Shaping a nanobody against a bacterial HNH endonuclease

How does a binder grip a surface where flexible charged side chains and polar amides lie among aliphatic and aromatic groups? Covering nonpolar atoms is favorable, but polar atoms that lose their water need new partners. A nanobody meets this problem on a bacterial HNH endonuclease using its loops CDR1, CDR2 and CDR3. All structures and binding outcomes here come from computation, not experiment.

Target: MSNFDNQQVKRVSEFVQKYMRDNKIDKMSADECAEILASNGILSNTVGPKPGFNFRQMLRDGRDGIIDLVDGAYQVRPKAKWIIFNNPNKKTSP

Starting nanobody: QVQLVESGGGVVQTGDSLMLSCTVSGHTFSTKPMGWFRQTPRKQREFVAAIFPAVGVTIYGNSVKGRFTVSRDNAKNMVYLRMNSLKPEDTAVYFCAVGRRSIVVLEDPKSYAYWGQGTQVTVSS

Numbering is sequential along each chain, not by an antibody scheme. Every swap is in the nanobody, and each step is compared with the working design, the best so far.

1. Q: The starting design has no reliable pose, so its contacts are unknown. What do T31L in CDR1 and R101K, V104I and V105N in CDR3 do? A: The predicted effect is negative. There is still no pose to explain why, and the start remains the working design.

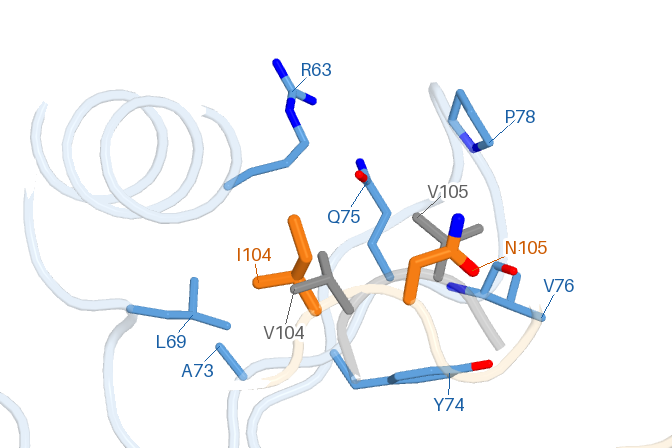
V104I and V105N near target R63, Y74 and Q75, with old side chains gray, new ones orange and target residues blue. Only one of the repeated predictions is pictured each time, with dashes for its possible hydrogen bonds; the text follows the consensus of the predictions, so the two can differ.

2. Q: From the same undefined pose, what about T31S, K32F and V104A? A: This variant is predicted to bind better and becomes the working design. A104 rests against target R63 and makes a backbone hydrogen bond with Q75. S31 grazes target N87, while F32 finds no lasting partner. Alanine's small size may let the backbones meet, though its contribution is not isolated.

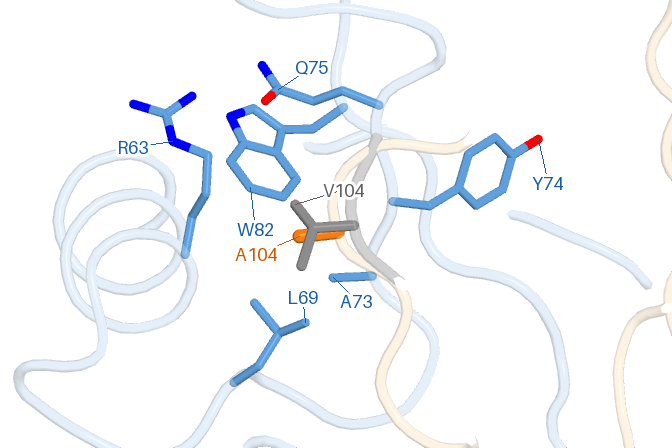
V104A with target R63, L69, Q75 and W82.

3. Q: Binder S102 lies against target L69. How does S102P fare? A: It ranks worse, loses the defined pose and is dropped. Proline restricts the backbone and removes its NH, which may distort CDR3.

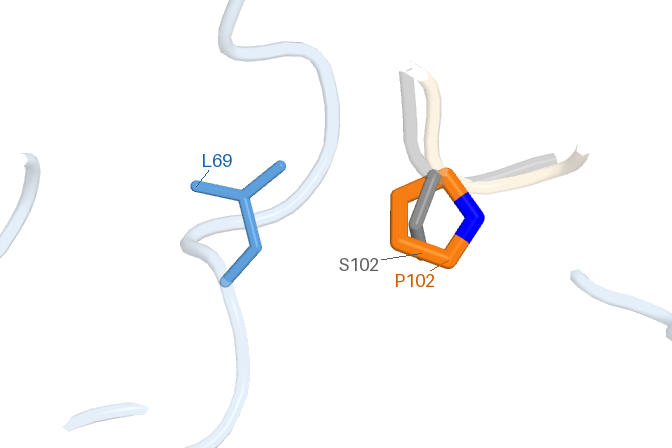
S102P beside target L69.

4. Q: Binder S102 touches target L69, and V105 touches target R63 and R77. What follows from S102T with V105H? A: The variant ranks far worse, with no reliable pose. A polar ring may fit poorly between the arginines, but threonine could share the blame.

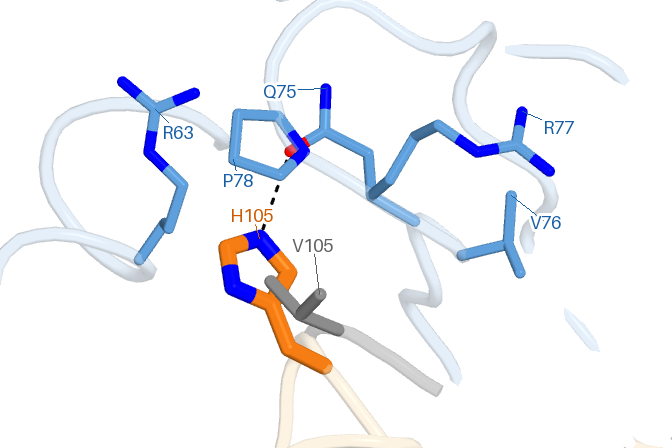
V105H with target R63, Q75 and R77.

5. Q: In CDR2, F52 contacts target Y74 and F85. Binder R101 meets target N89, and I103 brushes target L69, A73 and Y74. What do F52L, R101K and I103L do? A: The ranking is essentially unchanged, so the working design stays. Both leucines keep their predecessors' partners, while K101 holds none. Binder V105 gains target P78, and binder E107 stops packing against target R77, so gains and losses may cancel.

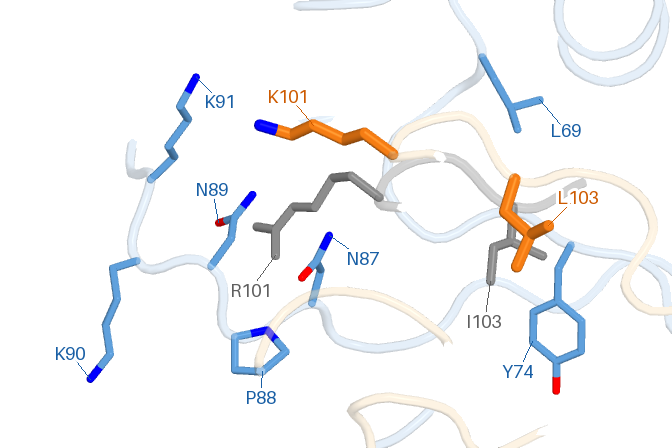
R101K and I103L with target L69, Y74 and N89.

6. Q: What about R101K alone, replacing the arginine that meets target N89? A: It is predicted to bind worse, and the pose becomes uncertain. Lysine keeps the charge, so arginine's shape or hydrogen bonding may matter.

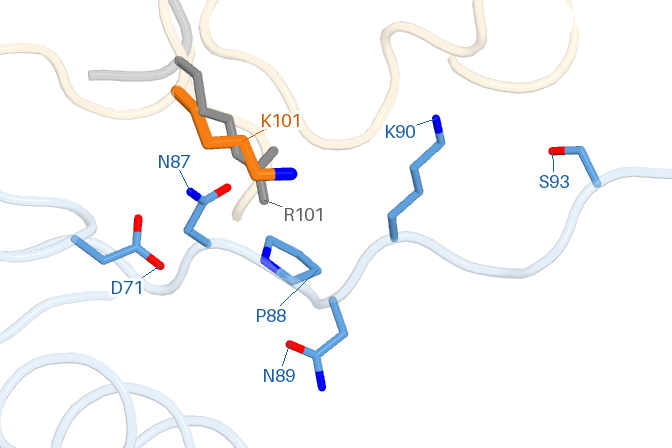
R101K near target N87, P88 and N89.

7. Q: Binder F52 touches target Y74 and F85, and R101 touches target N89. Binder L106 lies on target Y74 and V76, pairing its backbone with Q75 and V76. How do F52Y, R101N and L106P fare? A: The predicted effect is strongly negative, and no clear pose survives. Proline cannot donate a backbone hydrogen bond, making L106P a plausible cause, though the other swaps may contribute.

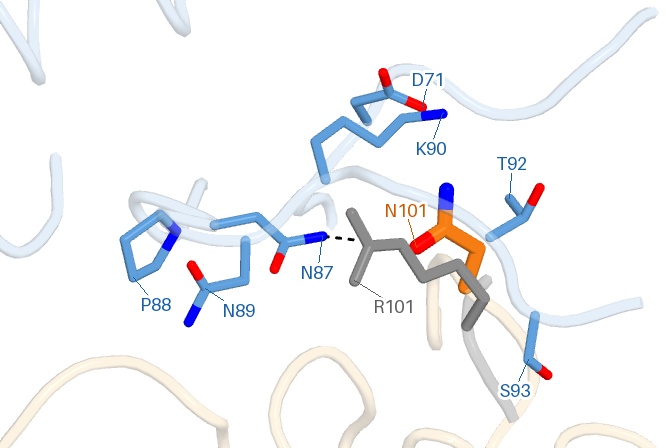
R101N near target N87, P88 and N89.

8. Q: What if F52L and R101K are paired, changing the partners of target Y74, F85 and N89? A: The pair ranks worse and has no dependable pose. Only I103L separates it from step 5, suggesting that L103 compensates there, although its light contacts do not show how.

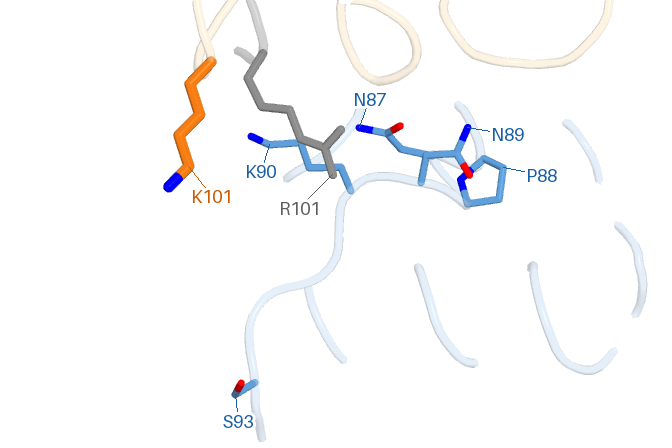
R101K with target P88, N89 and S93.

9. Q: Binder P53 contacts target P88, A54 skims target D26 and N86, V57 skims target D26 and K27, and V105 meets target R63 and R77. What comes of P53I, A54V, V57T and V105N? A: Predicted binding is worse, and the pose is unresolved. Making positions 57 and 105 polar may weaken packing, but no swap can be singled out.

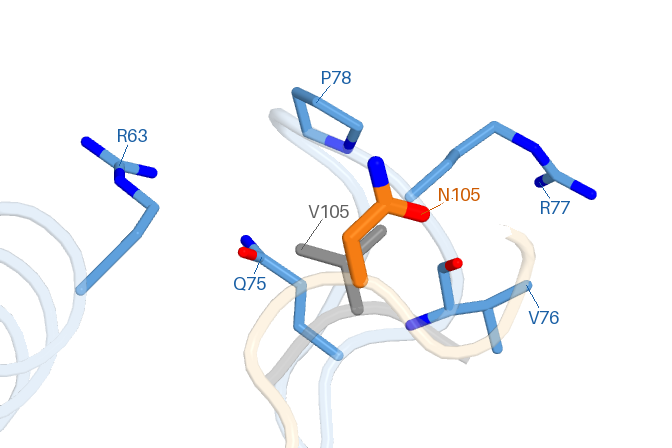
V105N with target R63, R77 and P78.

10. Q: Binder V105 touches target R63 and R77. Binder E107 packs against target V76 and R77, with a backbone hydrogen bond to the former and a salt bridge to the latter. What do V105T and E107Q do? A: The design ranks far worse and loses its pose. Both swaps roughly preserve shape, so the likely costs are chemical: a hydroxyl replaces a methyl, and the salt bridge's negative charge disappears.

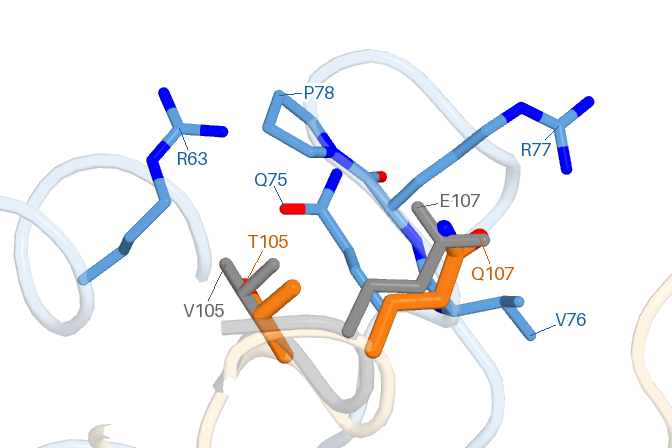
V105T and E107Q with target R63, V76 and R77.

11. Q: Binder F52 contacts target Y74 and F85, while I103 only brushes target L69, A73 and Y74. What about F52I with I103K? A: The predicted effect is positive, and both swaps are kept. I52 holds target F85 but releases Y74, and K103 retains the same light contacts. Binder P33 now reaches target Y74, S31 reaches target P88, and L106 packs on target Q75. The smaller residue at 52 may let its neighbors settle closer.

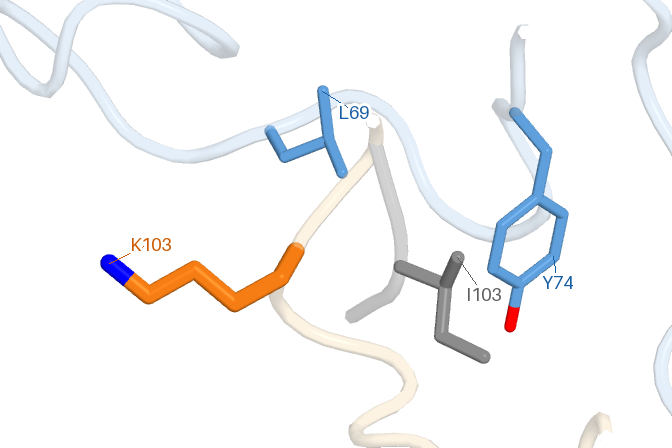
I103K beside target L69 and Y74.

12. Q: Binder R100 grazes target Y74 and P94. Binder A104 nestles against target R63, L69 and W82 and bonds to the Q75 backbone. How do R100I and A104L fare? A: They rank far worse, without a settled pose. Leucine probably crowds this recess, consistent with the undefined poses of V104 and I104, although losing R100 may also hurt.

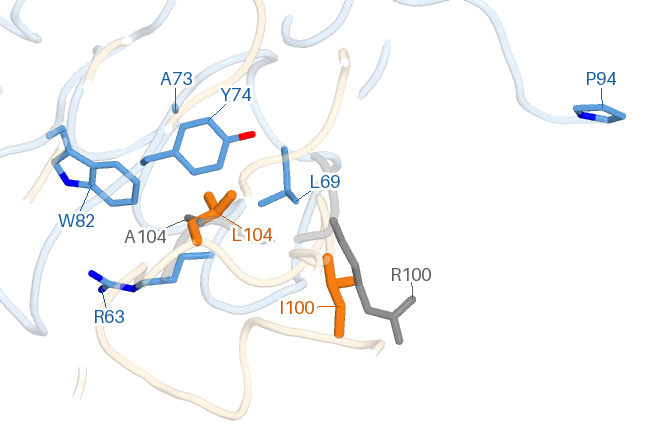
A104L and R100I with target R63, L69, W82 and P94.

13. Q: Binder H27 brushes target P94, and A113 packs on it. Binder I52 lies on target F85, while R101 touches target N87 and hydrogen-bonds to the P88 backbone. What follows from H27N, I52D, R101D and A113I? A: The variant is predicted to bind far worse and has no reliable pose. A carboxylate against a phenyl ring and a charge reversal at 101 are both plausible costs.

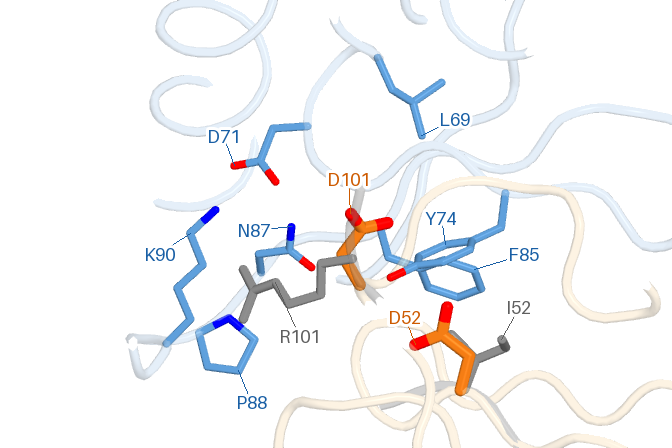
R101D and I52D laid onto the earlier design's pose, with target F85, N87 and P88.

14. Q: Binder T28 has no steady partner, P33 touches target Y74, S102 grazes target L69, and V105 meets target R63 and R77. What do T28S, P33V, S102N and V105I do? A: The set ranks better and is carried forward. S28 stays free and V33 keeps target Y74. N102 packs on target L69 and hydrogen-bonds to its backbone, while I105 adds target Q75 and P78. Binder A54 gains target P88 as S31 loses it, and binder R101 trades target N87 for K91. Fuller packing and the new hydrogen bonds may share the credit.

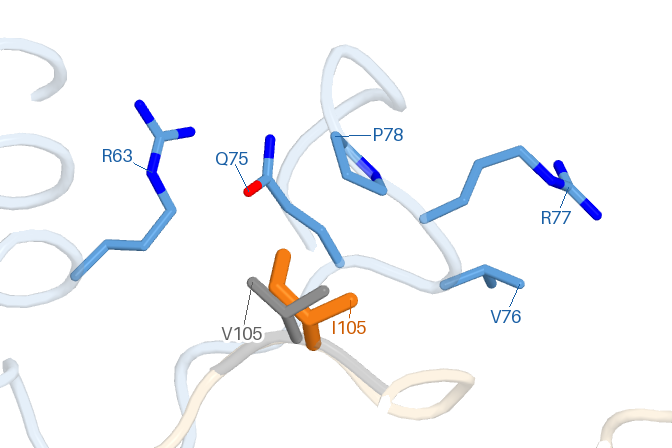
V105I with target R63, Q75, R77 and P78.

15. Q: Binder S31 touches target N89 and hydrogen-bonds to its backbone, and I105 covers target R63, Q75, R77 and P78. What about S31E with I105F? A: The predicted effect is strongly negative, with no clear pose. Glutamate lacks serine's hydroxyl donor, and phenylalanine may be too bulky, so either could be responsible.

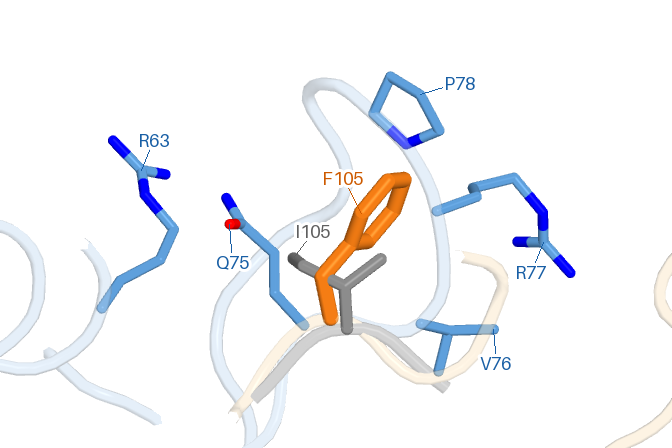
I105F with target R63, Q75, R77 and P78.

16. Q: Binder V57 rests on target F85. How does V57I fare? A: It is predicted to bind better and joins the working design. I57 keeps target F85 and extends to D26 and K27. The extra carbon apparently outweighs losses elsewhere: binder F32 leaves target S93 and P94, and binder R101 loses its hydrogen bond to target K91.

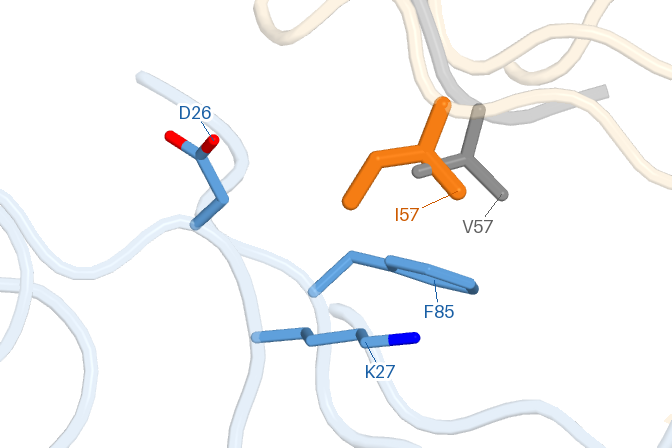
V57I with target D26, K27 and F85.

17. Q: Binder P53 now has no steady partner, and I59 touches target V76. What do P53L and I59V do? A: The pair ranks better and is kept. L53 remains unengaged and V59 keeps target V76, so local contacts do not explain the gain. A shift in pose may: binder S31 hydrogen-bonds to target T92, V98 reaches target P94, and R101 bonds to that proline backbone to backbone.

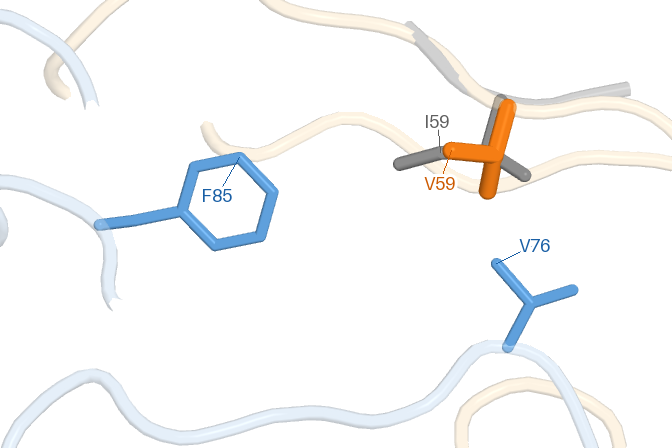
I59V with target V76 and F85.

The design from step 17 is the best overall. It is predicted to bind far better than the start, with a confidently modelled interface.

Final nanobody: QVQLVESGGGVVQTGDSLMLSCTVSGHSFSSFVMGWFRQTPRKQREFVAAIILAVGITVYGNSVKGRFTVSRDNAKNMVYLRMNSLKPEDTAVYFCAVGRRNKAILEDPKSYAYWGQGTQVTVSS

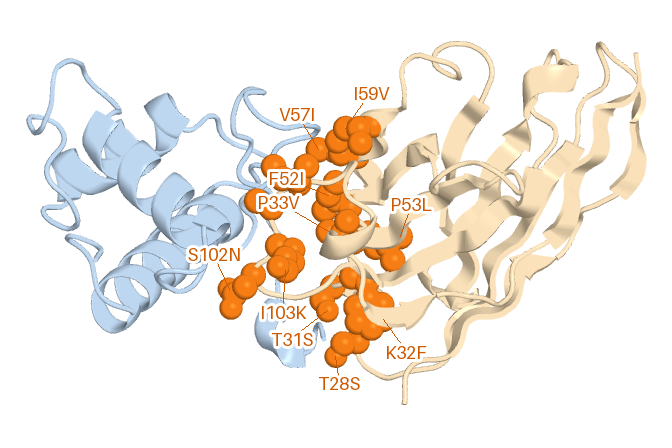
The final complex, with the target pale blue, the binder pale orange and side chains that differ from the start as orange spheres.

What does this target want? The predictions favor a CDR3 whose backbone pairs with target Q75 and V76 through binder positions 104, 106 and 107. Along that stretch they favor small alanine at 104, branched aliphatic side chains at 105 and 106, and glutamate at 107 for target R77. Asparagine at 102 supplies hydrogen bonds to target D68 and L69, and arginine is preferred at 101.

Around this core, they favor aliphatic residues at binder 52 and 57 against target F85, at 33 against target Y74 and at 59 against target V76. Serine at binder 31 bonds to target N87, N89 and T92, while binder V98, A113 and Y114 pack on target P94.

The predictions disfavor proline at binder 102 and, with less certainty because these swaps come in groups, proline at 106, bulk at 104, polar or aromatic residues at 105, a neutral 107, and acids at 31, 52 or 101.